Side-chain swaps in a minibinder against acylphosphatase

The target was acylphosphatase from Jeotgalibaca: MENVKIVVQGKVQGVGFRYHTKTLADQIGILGTVENQSDGSVLIHASSNKEDLQTFVSQLKNKKPSFAVIDDVTVTTENDLPNYNSFKIVYP

The starting design was an 88-residue minibinder: MSLEELMKKVAKLVKIIEAGGEGAREAARETLKLLKEFMKEKFGVEEIDEKPFEDAIKDPSSKEKVFRLKLERDEVIDKAFELEAAQQ

Computed backbone of the complex, before any changes:
């Protein structure tokens, strides 16, 4: 099991990107969260095996909603994520 | 109106809200109106959470309240995607 933090920058808020992210995560079997950040980016915390995480990141880029524009995707290994039981959209 | 058309109109209004000028309050009111009408007409959803919009209307210069409005707009759009898929 690997834990990653993914930050997605671009036109990714107000375009259904969080729901799209949850749908992909549920289909692949990714556990974690997705939330909008105040700077306009989307923050994803994701836990799964390495192969499924690679698939998840690839599909985020290649299966985005039609109005979303992804300018950058940054993936960082994390060591201190909670033990997630599902993939959830975070609401402040 | 389609979900794509809704998203285009709302994105334009939110830019006006973010600019914070004289039109920001009315843009926030129109955003709420469009989201409510769309959800009712397309899916029969009678109520959405209006508080983030009302708070931004009362204080449109507040970056925090504008941010909360944007989050609720996303909640409505996420729900619209879910409901649209369920109608297939």
């Amino acid at each position: 099991m690997e834990n990653v933090k993914i930050v997605v920058q671009g036109k990714v808020q107000g375009v259904g990107f969080r729901y799209h992210t949850k749908t992909l995560a549920d289909q692949i079997g990714i556990l974690g969260t997705v939330e909008n950040q105040s700077d306009g980016s989307v923050l994803i915390h994701a836990s799964s095996n390495k192969e499924d995480l690679q698939t998840f990141v690839s599909q985020l880029k290649n299966k985005k909603p039609s109005f979303a524009v992804i300018d950058d995707v940054t993936v960082t290994t994390e060591n201190d994520l909670p033990n997630y039981n599902s993939f959830k959209i975070v609401y402040p | 109106m389609s979900l794509e058309e809704l998203m285009k109109k709302v994105a334009k209004l939110v830019k006006i809200i973010e600019a914070g000028g004289e039109g920001a309050r009315e843009a926030a009111r129109e955003t709420l109106k469009l989201l409510k009408e769309f959800m009712k007409e397309k899916f029969g959803v009678e109520e959405i959470d209006e508080k983030p919009f009302e708070d931004a209307i009362k204080d449109p210069s507040s970056k925090e309240k504008v941010f909360r409005l944007k989050l609720e707009r996303d909640e409505v759009i996420d729900k619209a995607f879910e409901l649209e898929a369920a109608q297939q």

All structures and binding effects described here were computed, and none was measured.

The first mutant, D78E+E82D, was predicted to be strongly affinity-reducing. In the starting design, the first baseline, D78 on the binder's fourth helix formed a salt bridge with target R18, and E82 rested against target Y19. With one acid lengthened and the other shortened, the binder could no longer be placed reliably. Both charges were kept, so reach may have mattered.

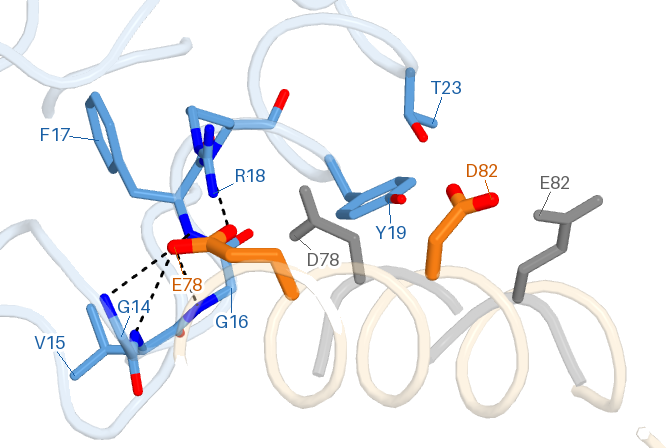
D78E+E82D near target R18 and Y19, with old side chains in gray, new ones in orange and target residues in blue. Each close-up shows one of several predicted models, with close polar atoms joined by dashes; a bond that most other predictions lack is treated as absent in the text.

For M7K+R68Q, the computed result was much weaker binding. M7, on the binder's first helix, had nestled against target V15 and F67, while binder R68 had no consistent partner. Again no trustworthy complex emerged. A charged lysine plausibly suited that greasy patch poorly, though neither swap was tested alone.

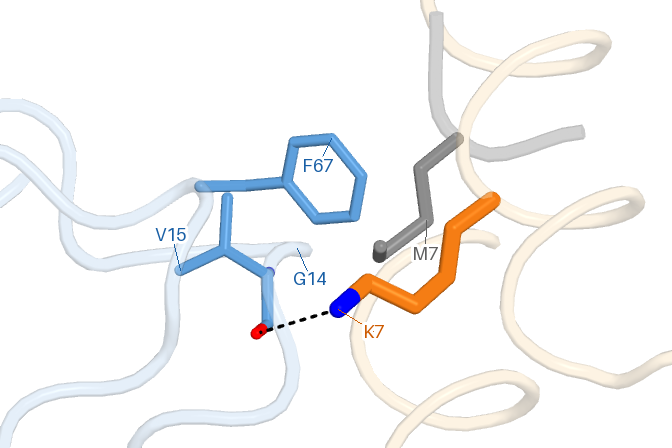
M7K beside target G14, V15 and F67.

When it came to L71D, predicted binding got far better. The leucine, on the fourth helix, had simply leaned on target P92. Aspartate kept that contact and added a salt bridge to target R18 and a hydrogen bond to target N36, while the binder's own F67 gained contact with N36 and P92. A small acid apparently made use of polar partners that leucine could not satisfy. This mutant became the baseline.

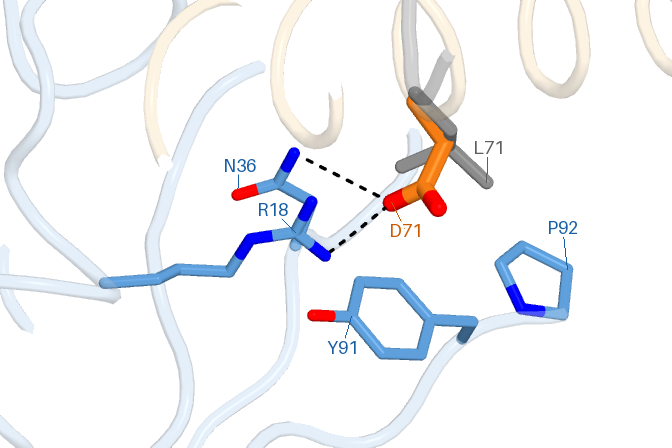
L71D among target R18, N36, Y91 and P92.

I77Q sharply lowered predicted affinity. The binder's isoleucine had covered G14 and V15 in a target loop. Glutamine traded that packing for a hydrogen bond to the G14 backbone, and contacts from binder D74 to target Q13 and binder F81 to target V15 disappeared. The new bond seemingly did not repay the lost nonpolar cover.

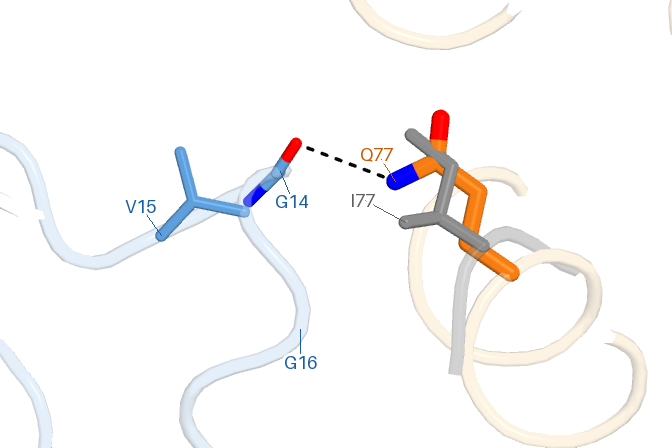
I77Q next to target G14, V15 and G16.

The computed verdict on E82L was a badly impaired binder. Leucine lay against target Y19 just as glutamate had, and the only loss was a distant contact between binder R68 and target P92, which the baseline had by then acquired. The contacts did not explain so large a drop.

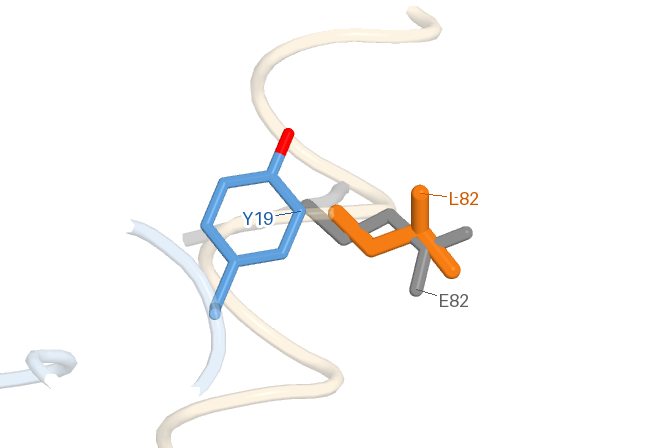
E82L beside target Y19.

M7I+F81M came out as affinity-reducing in the prediction. Binder I7 kept methionine's contacts with target V15 and F67. Binder M81 still met target G16 and Y19 but lacked phenylalanine's contact with V15, and binder R68 left target P92. Poorer packing may have contributed, but the cost could not be assigned to either swap.

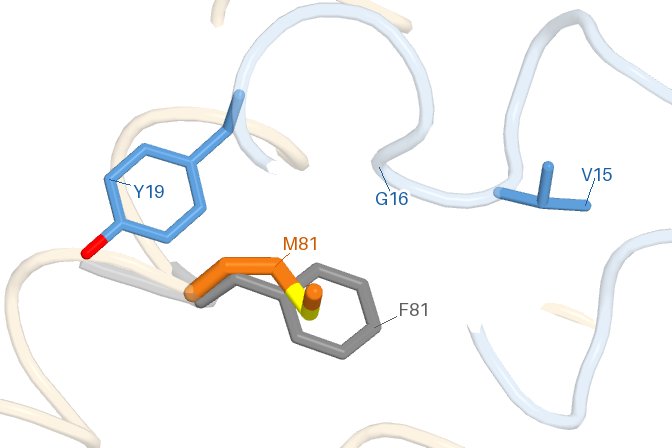
F81M near target V15, G16 and Y19.

Much weaker binding was computed for D71G+E75K. Glycine gave up the links to target R18 and N36 and only grazed P92, while binder K75 lay against target Y91 as glutamate had. Binder F67 also lost target N36 and Q37, and binder R68 lost P92. Removing the acid at 71 was a likely cause, though a new positive charge near R18 could also have hurt.

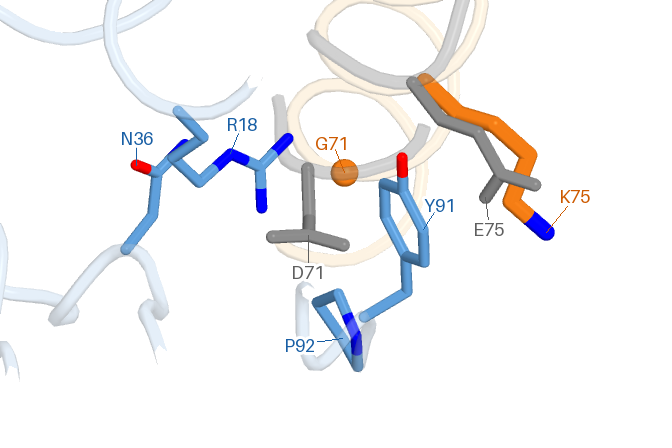
D71G+E75K among target R18, N36, Y91 and P92.

With D78N, modelled binding got far worse. Asparagine is about the size of aspartate but neutral, and it gave up the salt bridge to target R18. It touched target G16 and hydrogen-bonded to the Y19 backbone, while binder D74 paired with R18 and left target Q13, and binder R68 left P92. These new interactions apparently could not replace a charge at 78.

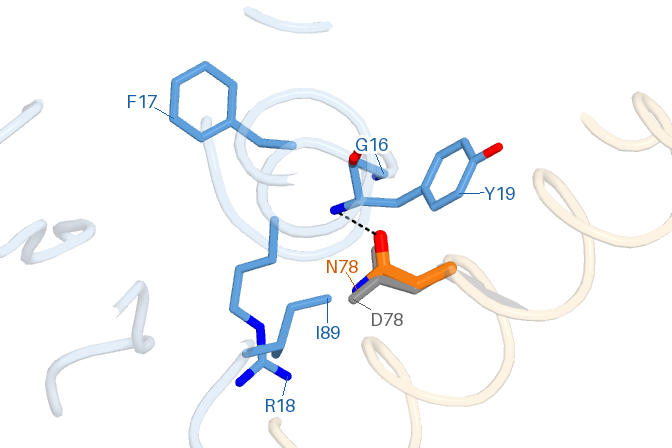
D78N near target G16, R18 and Y19.

K70H cut predicted affinity steeply. The binder's lysine had only brushed target Q13 and S38, and histidine found no lasting partner. Nearby, binder D74 gained contact with target G14 and a salt bridge to R18, while binder R73 lost G14 and R68 lost P92. The ring may have disturbed its neighbors, but the contacts gave no clear reason.

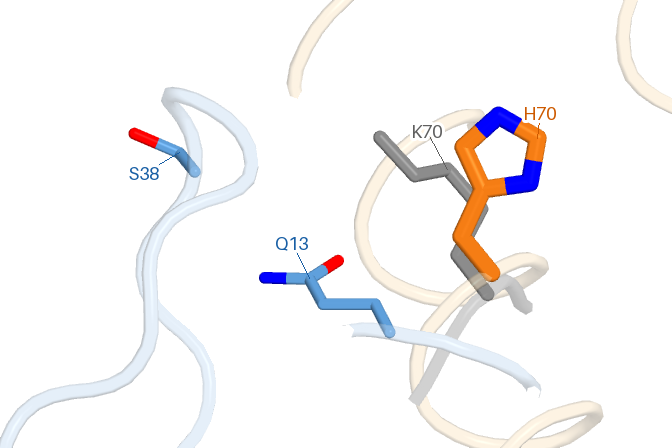
K70H near target Q13 and S38.

F81Y+E82L was judged a much poorer binder in the prediction. Binder Y81 kept target G16 and Y19 but lost V15, L82 stayed against Y19, and binder D78 gained a hydrogen bond to the Y19 backbone. Since E82L had been very costly alone, this mutant said little about the tyrosine.

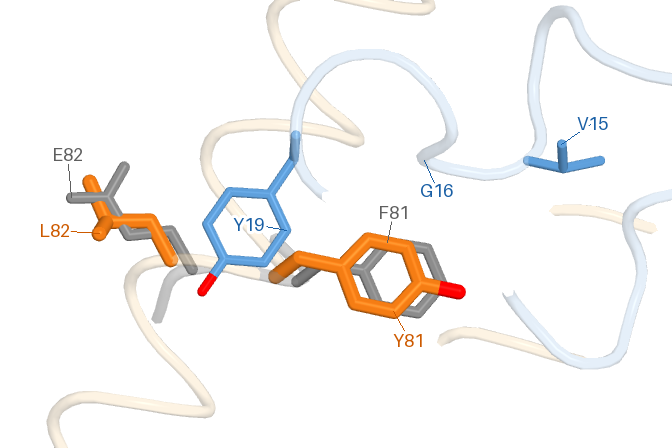
F81Y+E82L beside target V15, G16 and Y19.

I77Y was predicted to be affinity-enhancing. Tyrosine lay against target G14 without isoleucine's contact to V15. Binder D78 exchanged target Y19 for contact with I89 and a hydrogen bond to Y91, while binder D74 lost target Q13 and F81 lost V15. Glycine leaves the backbone exposed, so a broad ring may have covered it better than isoleucine or glutamine, and the shift at D78 may have helped. The swap joined L71D in the baseline.

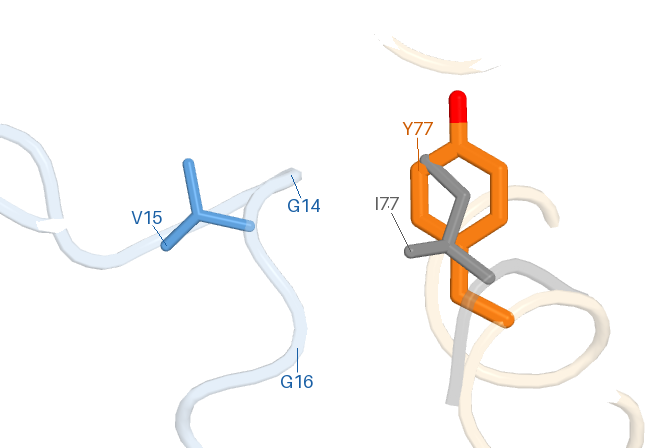
I77Y next to target G14, V15 and G16.

For E4Q, computed binding was essentially unaltered. Glutamine on the binder's first helix rested against target F67 as glutamate had, suggesting that this contact did not need a charge. Binder F67 and R68 lost touch with target P92 at no evident cost, and the baseline kept E4.

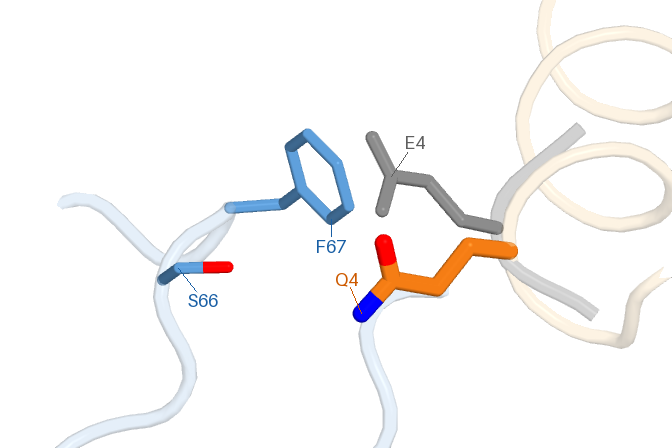
E4Q beside target S66 and F67.

As for Y77N+D78E, predicted binding got much worse. The binder's tyrosine had covered target G14, and its aspartate had engaged target R18, I89 and Y91. After the swaps, no dependable binding arrangement was found. Both mutants containing D78E ended this way, hinting that the longer acid fitted badly, but losing the ring could also have been responsible.

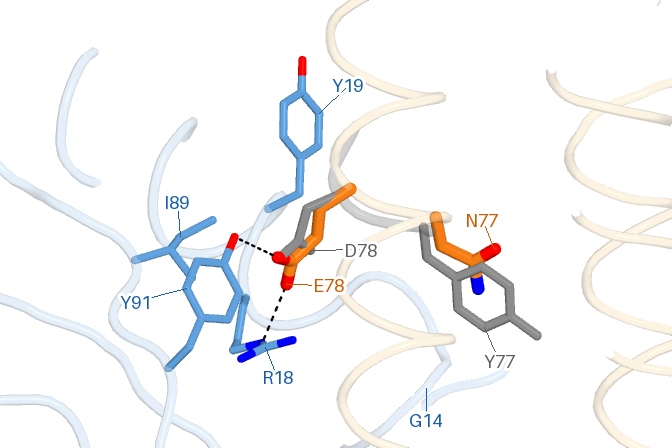
Y77N+D78E near target G14, R18, I89 and Y91.

R68K+D71N greatly lowered modelled affinity. Binder K68 lacked arginine's contact with target P92. Binder N71 preserved that position's hydrogen bond to target N36 and its contact with P92, but not the salt bridge to R18. The missing charge was the likelier culprit, since the R68 contact had also vanished in E4Q without harm.

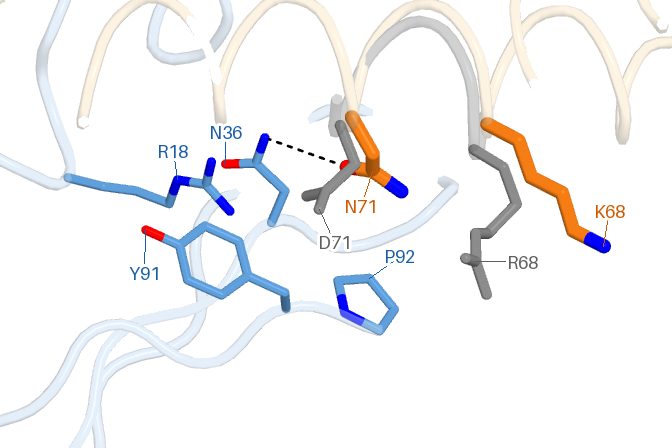
R68K+D71N among target R18, N36, Y91 and P92.

The predicted verdict on D71L, which restored the original leucine, was a severely impaired binder. Leucine touched target N36 and P92 but offered neither the hydrogen bond nor the salt bridge to R18. Binder F67 lost N36 and R68 lost P92. This lone swap supported the idea that the aspartate's polar interactions mattered more than filling the space.

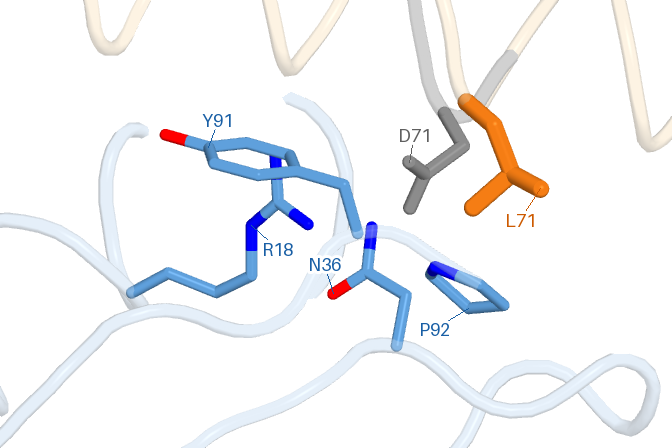
D71L among target R18, N36, Y91 and P92.

K70N registered as affinity-neutral in the prediction. The binder's lysine had been skimming target Q13, and asparagine made no stable contact. Lysine therefore seemed dispensable, and the earlier drop probably reflected something particular to histidine. The baseline kept K70.

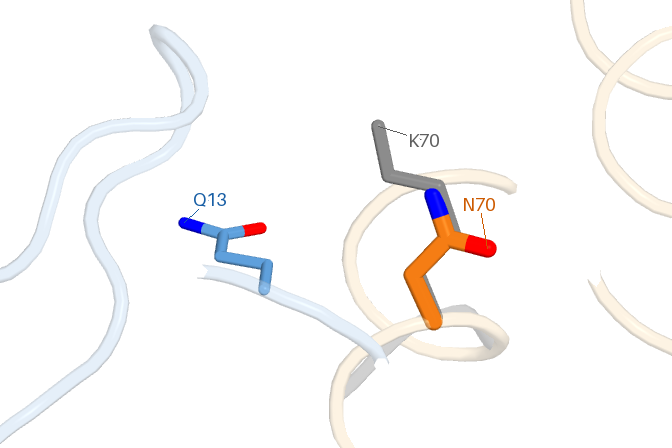
K70N near target Q13.

Tighter binding was computed for V66L+F81L. Binder position 66, on the fourth helix, had no regular target partner with either side chain. At binder position 81, leucine kept phenylalanine's contact with target Y19 and gave up G16. The contacts did not explain the gain, and neither swap could be credited separately. Both went into the baseline.

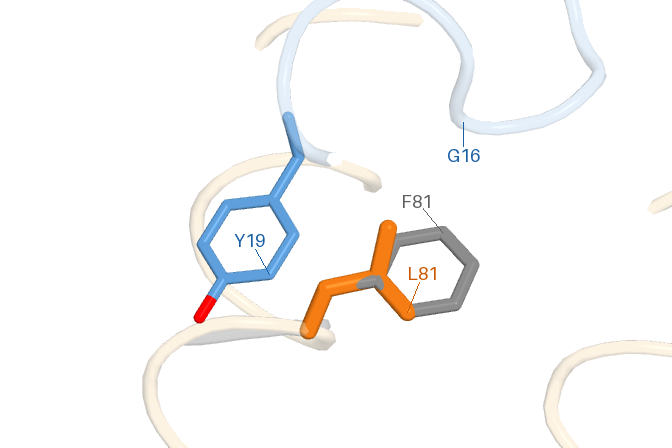
F81L beside target G16 and Y19.

The best design thus carried V66L+L71D+I77Y+F81L. It had a confidently modelled interface and was predicted to bind far better than the starting design.

Its sequence was: MSLEELMKKVAKLVKIIEAGGEGAREAARETLKLLKEFMKEKFGVEEIDEKPFEDAIKDPSSKEKLFRLKDERDEVYDKALELEAAQQ

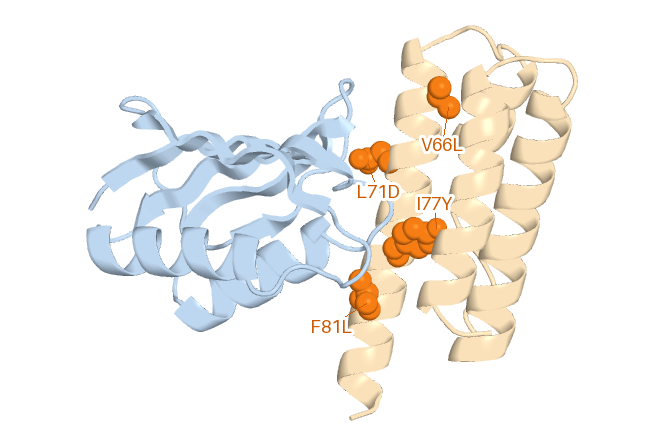
The whole final complex, with the target in pale blue, the binder in pale orange and side chains that differ from the start as orange spheres.

Against this target, the predictions favored a fourth helix presenting short acids at binder positions 71 and 78. Both formed salt bridges with target R18, with D71 also hydrogen-bonding to target N36 and D78 to target Y91. Between them, binder D74 hydrogen-bonded to N36 and the G14 backbone, though it was never swapped.

Around those acids, the predictions favored a tyrosine at 77 over target G14, and a leucine at 81 against target Y19, at least when paired with L66. Binder F67 against target N36, Q37, S38 and P92, and binder E75 against Y91, extended the surface. On the first helix, M7 met target V15, while E4 and K8 met target F67. Glutamine was tolerated at 4, and asparagine at 70.

The predictions argued against removing the charge at 71 or 78, and against glutamine at 77, histidine at 70 and leucine at 82. Glutamate at 78 and lysine at 7 also looked best avoided, although each was only ever tried alongside another swap.